User: The chemistry of this site pulls two ways. One part is a strand whose backbone can pair with a binder loop, and beside it lies a helical surface mixing greasy, aromatic, acidic and histidine side chains. A binder has to pair with the first while fitting the second. The target is a putative transcriptional regulator with a CopG/Arc/MetJ DNA-binding domain and a metal-binding domain, from Methanoregula formicica, and the binder is a nanobody, numbered straight along its chain.
Target sequence: MGNRLNQWKDGGCNAMKVQQEQRGAMTVIYDYSQKSVWLTLEHVQHRYSGIIRASVRSQMTENLGMVVMLLKGQDDQCASLLEQLKAKKGVRSVNLTVIPPEQ
Starting nanobody: EVQLAESGGGLVEPGGSLRLSCAASGRISSIYSVGWGRQAPGKQRELVATIYDDGNIYYVDSVKGRFTISRDNAKNTVYLQMNSLKPEDTAVYYCNAYISLGRSLRLTSWGQGTQVTVSS

Predicted starting complex, target first:
């Protein structure tokens, strides 16, 4: 058995000494009128293309948009994406739903 | 379902030019935007330019004035004309699109990309 660890950690992306692959979905709710958020999402889709398996963006109300991203990748990459999006003005919430490892 | 294919990369000297192509096939009427990104060795992929279905265009600051994105609807192809190339433009270049699903936009998968190398 190699040094691979298939454990999912917690509800957020969390970096560890031994890298782990996380699978899950990230939901971003944002002010739809904030053009800077749209541009940020353009940048992150490129920057994190290695972990984004699918992405759907939608206007949910007149004032709120939502992005749902299916993720598969390293814990530290997921955490980095989460931090960048949470820090952006106009982002109302970012949540990560993690698929627990199977036995 | 929309498929995109990158081409036009190559080796060029500093100050030279290249034109990249992103050819689209499939349900192309649903394309909302086409974007170019690039990934240099050891770096994260970064956005370069985007062209939208209404004709609006965005460039990142590092390429403004040197790169031009354009669209040929007859050929279903988006071009990235890269002039005044510098060694720091060396990267694999990828195109990608948002597809309209009515009120939602879906991001297409990434392809293999096309290599651009700028060196003397």
């Amino acid at each position: 058995m190699g040094n691979r660890l298939n454990q999912w950690k917690d509800g957020g992306c969390n970096a560890m000494k031994v890298q782990q692959e996380q699978r899950g979905a990230m939901t971003v709710i944002y002010d739809y009128s904030q053009k800077s958020v749209w541009l940020t999402l353009e940048h992150v889709q490129h920057r994190y293309s290695g972990i984004i398996r699918a992405s759907v963006r939608s206007q949910m109300t007149e004032n709120l948009g939502m992005v749902v991203m299916l993720l598969k990748g390293q814990d530290d990459q997921c955490a980095s994406l989460l931090e960048q999006l949470k820090a952006k003005k106009g982002v109302r919430s970012v949540n990560l739903t993690v698929i627990p490892p199977e036995q | 379902e929309v498929q995109l294919a990158e081409s036009g990369g190559g080796l060029v000297e500093p100050g030279g030019s290249l034109r990249l192509s992103c050819a689209a096939s499939g349900r192309i009427s649903s394309i909302y935007s086409v974007g170019w990104g690039r990934q240099a060795p050891g770096k994260q992929r970064e956005l370069v330019a985007t062209i939208y279905d209404d004709g609006n265009i965005y460039y990142v600051d590092s390429v403004k004035g040197r790169f031009t994105i354009s669209r040929d609807n007859a050929k279903n192809t988006v071009y990235l004309q890269m002039n005044s190339l510098k060694p720091e433009d060396t990267a694999v270049y990828y195109c990608n699109a948002y597809i309209s699903l009515g009120r939602s936009l879906r991001l297409t998968s990434w392809g293999q990309g096309t290599q651009v190398t700028v060196s003397s």
How does the starting design meet the site?

Expert: In the model, the binder's CDR3 does the strand pairing: L105 and L107 form backbone hydrogen bonds with the target's R57 and S55. Y98 reaches the target's Q45 and R57, and S104 hydrogen-bonds to S58. On the helical side, the binder's Y32 lies against W38, Y58 against L39, and framework residues R45, L47 and W110 cover the area around H46. Structures and verdicts alike come from computation, not measurement, including whether a change strengthens, weakens or preserves binding.

User: Start with L107, which rests on the target's Q45 and S55 as well as pairing with S55. True or false: L to T at position 107 would cost the binder some of its predicted binding to the target.

Expert: True; a large loss is predicted, so the working design stays as it was. The model finds no reliable placement for T107, so its contacts can't be read. Threonine is smaller and more polar than leucine, which probably suits this spot poorly.

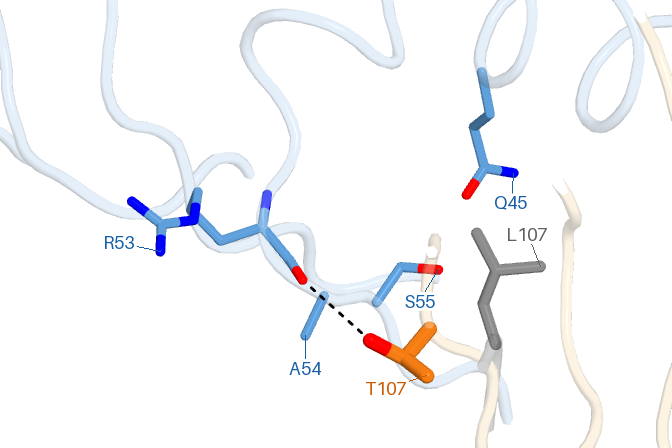
L to T at position 107, with the old side chain in gray, the new one in orange and the target's Q45, R53, A54 and S55 in blue. Each close-up shows one of several predicted models, with close polar atoms joined by dashes; the discussion ignores those that don't recur across predictions.

User: Y58, in CDR2, sits against the target's L39. Gain, loss or no change in predicted binding from Y to R at position 58?

Expert: Loss, and a large one by prediction; the mutation is not kept. R58 has no dependable modelled position either. A plausible reason is that arginine swaps an aromatic ring for a charged chain beside a greasy leucine.

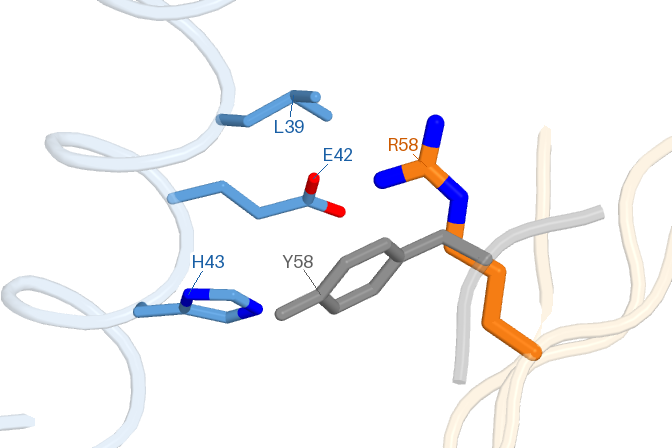
Y to R at position 58, near the target's L39, E42 and H43.

User: Back to L107 and its contacts with Q45 and S55. How would you characterise the impact of L to I at position 107 on the predicted bound state?

Expert: The bound state is strongly destabilised in the prediction, and the working design is unchanged. I107 keeps its backbone pairing with the target's S55 but leaves Q45. Elsewhere, Y32 loses W38 and Y98 loses R57, while Y52 and Y58 gain hydrogen bonds to E42 and H43. Isoleucine is as greasy as leucine but branches differently, so side-chain shape may matter here.

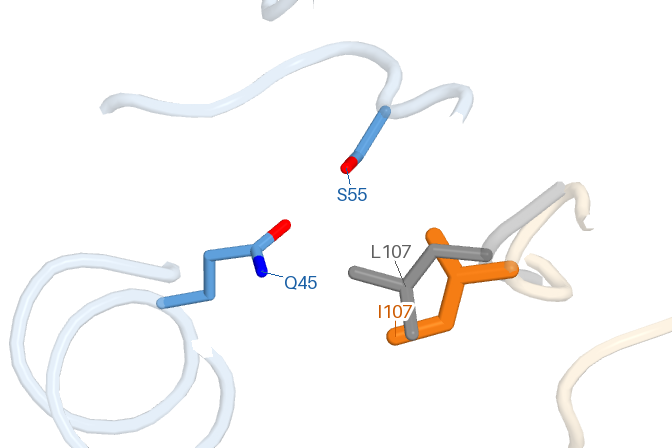
L to I at position 107, beside the target's Q45 and S55.

User: Y98 touches the target's Q45 and R57 and hydrogen-bonds to both. True or false: Y to F at position 98 would cost the binder some of its predicted binding.

Expert: True; the predicted loss is large, and Y98 stays. The mutant has no trustworthy pose. Phenylalanine keeps the ring but lacks the hydroxyl, so the likely problem is a missing polar partner.

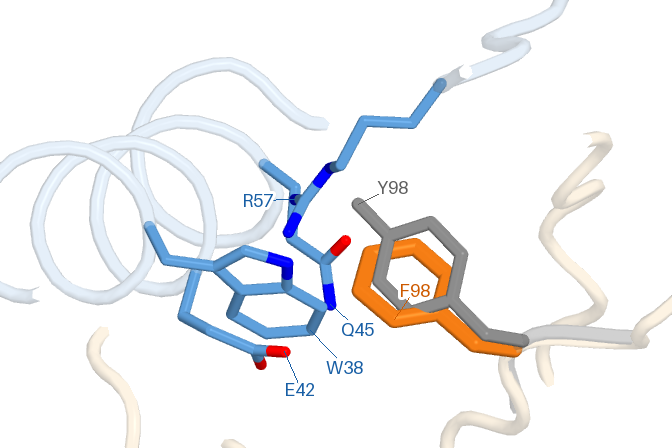
Y to F at position 98, laid onto the working design's pose near the target's W38, E42, Q45 and R57.

User: Now a triple mutant: Y to R at position 52, Y to E at position 58 and S to A at position 104. Y52 only grazes the target's W38 and E42, Y58 covers L39, and S104 hydrogen-bonds to S58. Gain, loss or no change in predicted binding?

Expert: Loss, a plain one by prediction, so none of the three is carried forward. R52 now lies along the target's W38, but E58 hardly meets L39 and A104 no longer bonds to S58. Alanine has no hydroxyl to offer, which may contribute, though the three effects can't be separated.

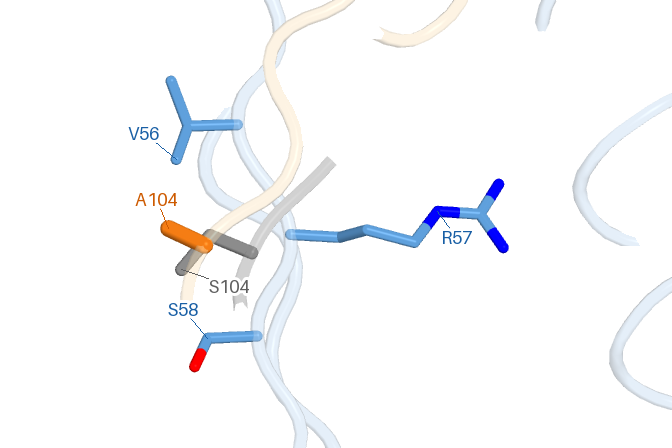
S to A at position 104, near the target's V56, R57 and S58.

User: Another triple: Y to W at position 32, S to Q at position 33 and R to V at position 106. Y32 rests on the target's W38, S33 has no steady contact, and R106 lies against V56. How would you characterise the impact on the predicted bound state?

Expert: The bound state is stabilised in the prediction, and this mutant becomes the working design. Q33 hydrogen-bonds to the target's W38 and E42, and Y52 and T50 also bond to E42. W32 has no steady contact, and V106 touches V56 only lightly. The longer, polar glutamine probably helps by reaching the helix, but no single mutation can claim the gain.

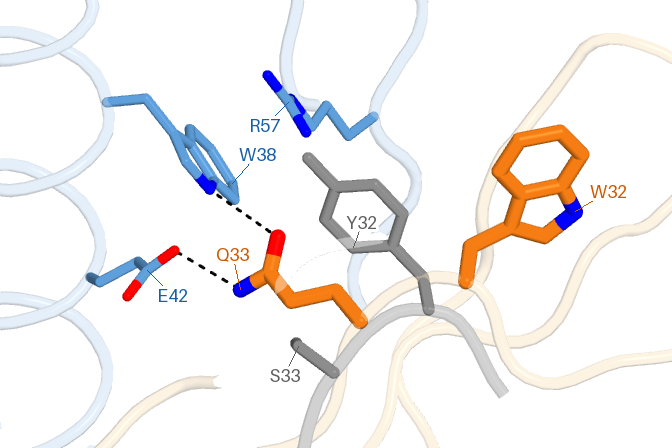
S to Q at position 33 and Y to W at position 32, near the target's W38, E42 and R57.

User: From that new working design, take D to E at position 54, N to I at position 56 and S to G at position 104. D54 forms a salt bridge with the target's K35, N56 barely meets K35, and S104 now only skims V56, R57 and S58. True or false: this mutant would cost the binder some of its predicted binding.

Expert: True; binding is predicted to drop plainly, and the mutations are dropped. E54 and I56 have no steady contact with the target, while G104 makes a backbone hydrogen bond to S58. Losing the charge pairing with K35 may matter, but the combination hides each share.

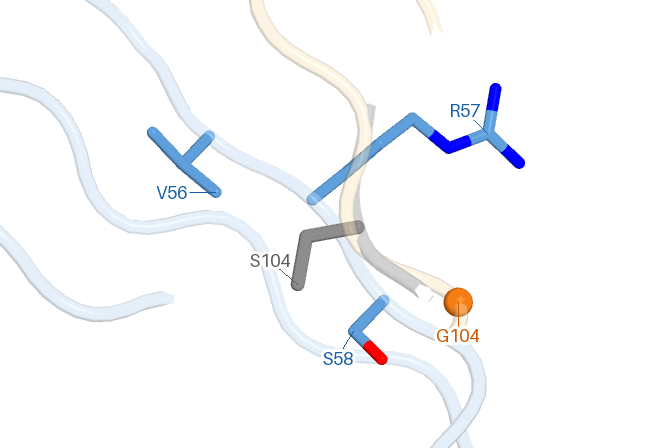
S to G at position 104, near the target's V56, R57 and S58.

User: N96 barely meets the target's H46. Gain, loss or no change in predicted binding from N to W at position 96?

Expert: Loss, and a large one in the prediction; N96 stays. W96 does gain contact with the target's H46, including a hydrogen bond. Yet R45 leaves S49 and D54 loses its salt bridge with K35, so the bulky ring may disturb its neighbours.

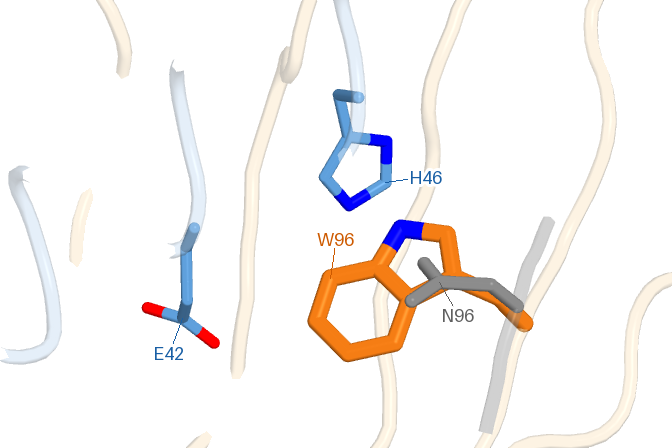
N to W at position 96, near the target's E42 and H46.

User: Y98 now lies against the target's W38 and R57 and hydrogen-bonds to Q45 and S55. How would you characterise the impact of Y to W at position 98 on the predicted bound state?

Expert: The bound state is stabilised by prediction, and W98 joins the working design. It spreads over the target's Q45, S55, V56 and R57 and hydrogen-bonds to E42. Tryptophan offers a larger aromatic surface and still has a polar group, which fits both the gain here and the failure of phenylalanine.

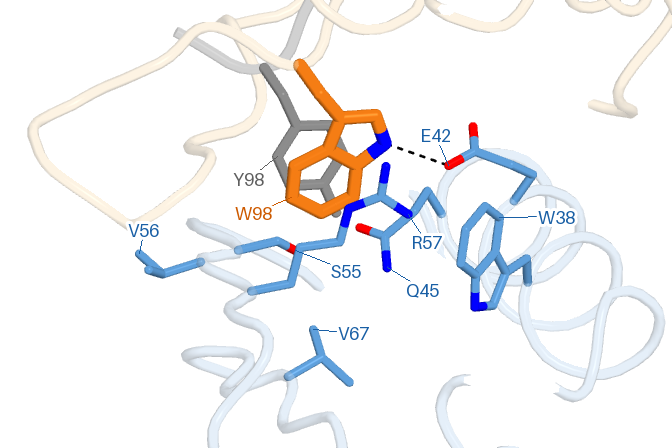
Y to W at position 98, among the target's W38, E42, Q45, S55, V56, R57 and V67.

User: In the working design, S104 hydrogen-bonds to the target's S58. True or false: S to H at position 104 would cost the binder some of its predicted binding.

Expert: False; binding is predicted to hold at about the same level. With no gain, S104 is kept. H104 still hydrogen-bonds to the target's S58, so another polar side chain seems able to do serine's job.

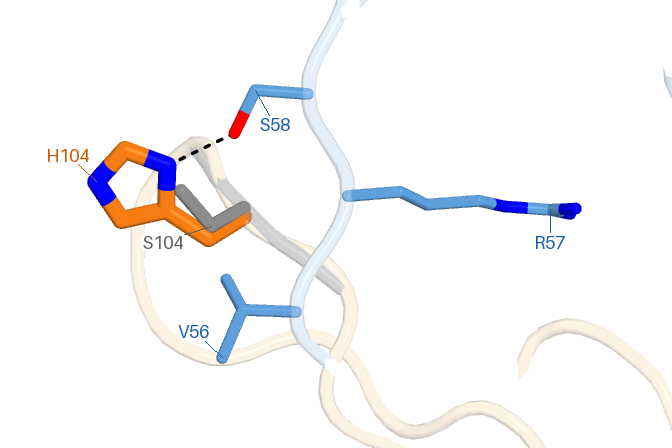
S to H at position 104, near the target's V56, R57 and S58.

User: W98 covers Q45, S55, V56 and R57 and bonds to E42, all on the target. Gain, loss or no change in predicted binding from W to D at position 98?

Expert: Loss, a plain one by prediction, so W98 remains. D98 forms a salt bridge with the target's R57, but its other contacts go, and L105 no longer pairs with R57. One charge pair probably can't replace the broad aromatic surface.

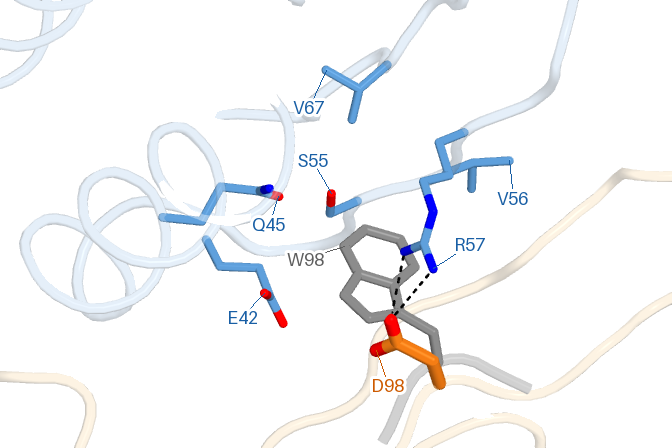
W to D at position 98, among the target's E42, Q45, S55, V56, R57 and V67.

User: Next, Q to Y at position 33, L to F at position 105 and V to F at position 106. Q33 hydrogen-bonds to the target's E42 and R57, L105 pairs with and rests on R57, and V106 sits against V56. How would you characterise the impact on the predicted bound state?

Expert: The bound state is strongly destabilised in the prediction, and the working design stands. Y33 keeps E42, but F105 shifts to the target's S58, F106 takes over the pairing with R57, and L107 loses S55. Two bulky rings side by side may push the loop out of place, though the mutations weren't tested apart.

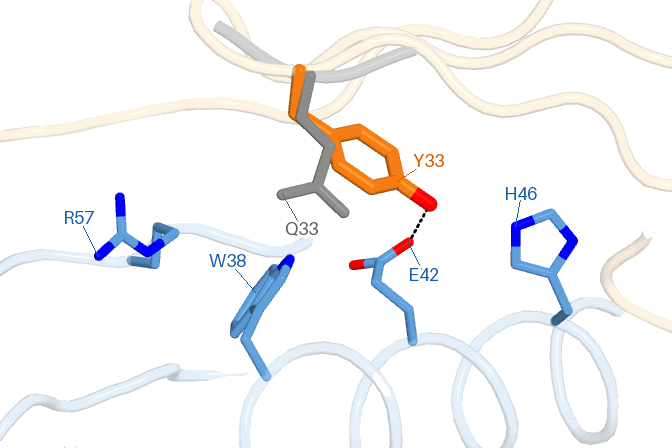
Q to Y at position 33, near the target's W38, E42, H46 and R57.

User: L105 pairs with the target's R57 through its backbone and rests on it. True or false: L to M at position 105 would cost the binder some of its predicted binding.

Expert: False; predicted binding is retained, roughly unchanged, and L105 stays. M105 makes the same contacts with the target's R57. Both side chains are greasy and similar in size, which likely explains the tie.

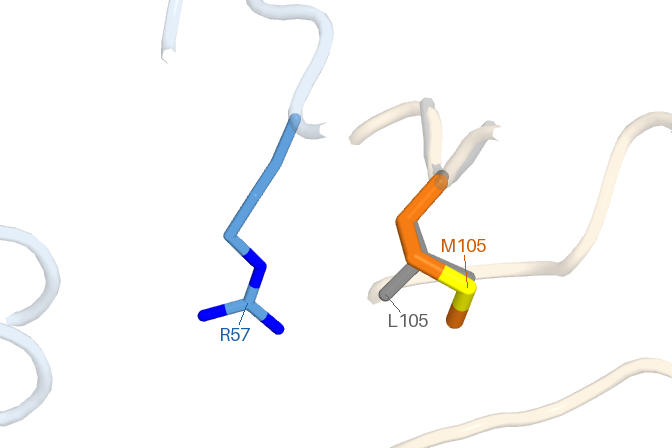
L to M at position 105, beside the target's R57.

User: Then Y to W at position 52, Y to L at position 58 and L to P at position 105. Y52 only brushes the target's W38 and L39, Y58 covers L39, and L105 pairs with R57. Gain, loss or no change in predicted binding?

Expert: Loss, and a large one by prediction; nothing is carried forward. None of the three new residues has a reliable modelled position. Proline is poorly suited to backbone hydrogen bonding, a likely handicap at 105, but the other two mutations could also be to blame.

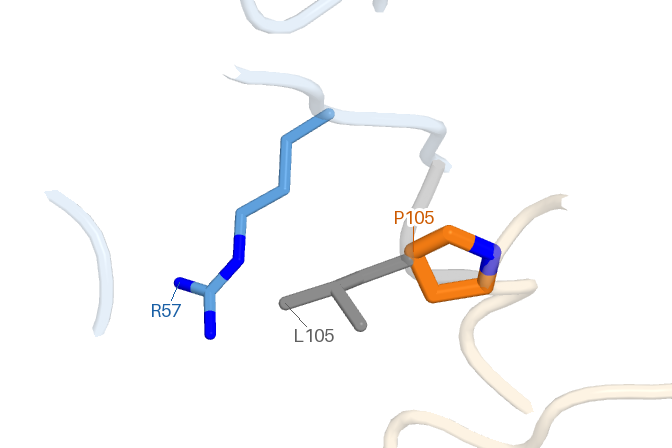
L to P at position 105, beside the target's R57.

User: W32 has no steady contact with the target. How would you characterise the impact of W to Q at position 32 on the predicted bound state?

Expert: The bound state is stabilised in the prediction, and Q32 enters the working design. Q32 has no steady contact with the target either, so the contacts don't explain the gain. One possibility is that a polar side chain is simply more at ease than a large ring with nothing to cover.

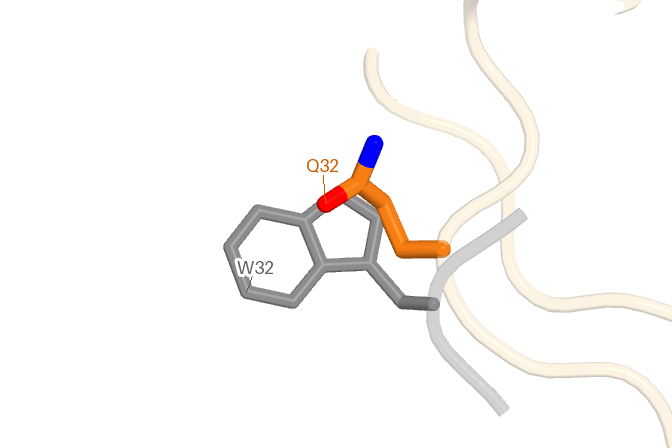
W to Q at position 32, where no target residue is close enough to be drawn.

User: Now Y to S at position 52, Y to F at position 58 and L to I at position 107. Y52 touches and hydrogen-bonds to the target's E42, Y58 does the same with H43 and also covers L39, and L107 pairs with S55. True or false: this mutant would cost the binder some of its predicted binding.

Expert: True; a large loss is predicted, and the working design is kept. S52 moves to the target's W38, F58 still covers L39 and H43 but without the hydrogen bond, and I107 shifts to V56, giving up S55. Lost polar and backbone bonds probably contribute, in shares that can't be told apart.

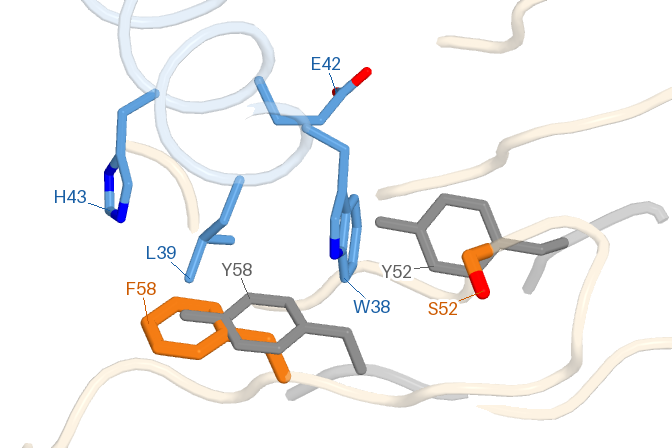
Y to F at position 58 and Y to S at position 52, near the target's W38, L39, E42 and H43.

User: Which design comes out best overall?

Expert: The one carrying Q32, Q33, W98 and V106. It is predicted to bind far better than the starting nanobody, with a confidently modelled interface, though whether it binds in reality is unknown.
Best design: EVQLAESGGGLVEPGGSLRLSCAASGRISSIQQVGWGRQAPGKQRELVATIYDDGNIYYVDSVKGRFTISRDNAKNTVYLQMNSLKPEDTAVYYCNAWISLGRSLVLTSWGQGTQVTVSS

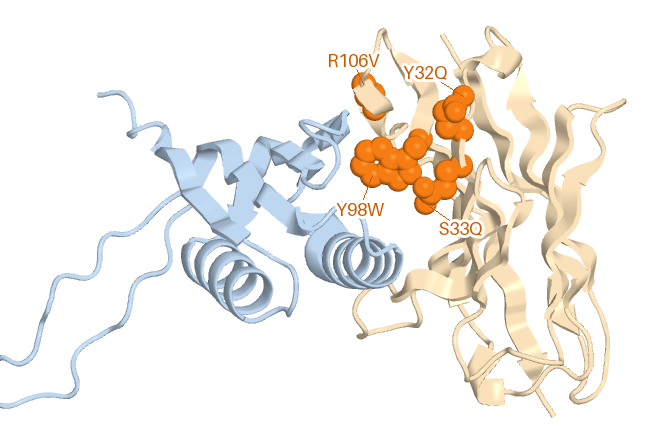
The whole complex, with the target in pale blue, the binder in pale orange and the side chains that differ from the start as orange spheres.

User: So what does this target want from a binder?

Expert: The predictions favor a CDR3 that pairs with the target's strand and fills the space beside it. Position 107 favors leucine: threonine and isoleucine each fail alone. Position 105 accepts leucine or methionine, both able to pair with the target's R57; phenylalanine and proline appear only in failing combinations. Position 98 wants a large aromatic side chain that also has a polar group, so tryptophan beats tyrosine, while phenylalanine and aspartate each lack one half. At 104, serine or histidine can hydrogen-bond to the target's S58; alanine and glycine come only in weaker mixed mutants.

Facing the helix, tyrosine at 58 suits the target's L39 and H43. Arginine there fails alone, and glutamate, leucine and phenylalanine fail in company. Tyrosine at 52 and glutamine at 33 both reach the target's E42, and D54 can pair with K35, but the evidence for these three comes from combined mutations. So does the case for valine at 106. Position 32 favors glutamine over tryptophan, for reasons the contacts leave open. Above all, avoid bulk at 96: a new contact there doesn't make up for what the predictions lose elsewhere.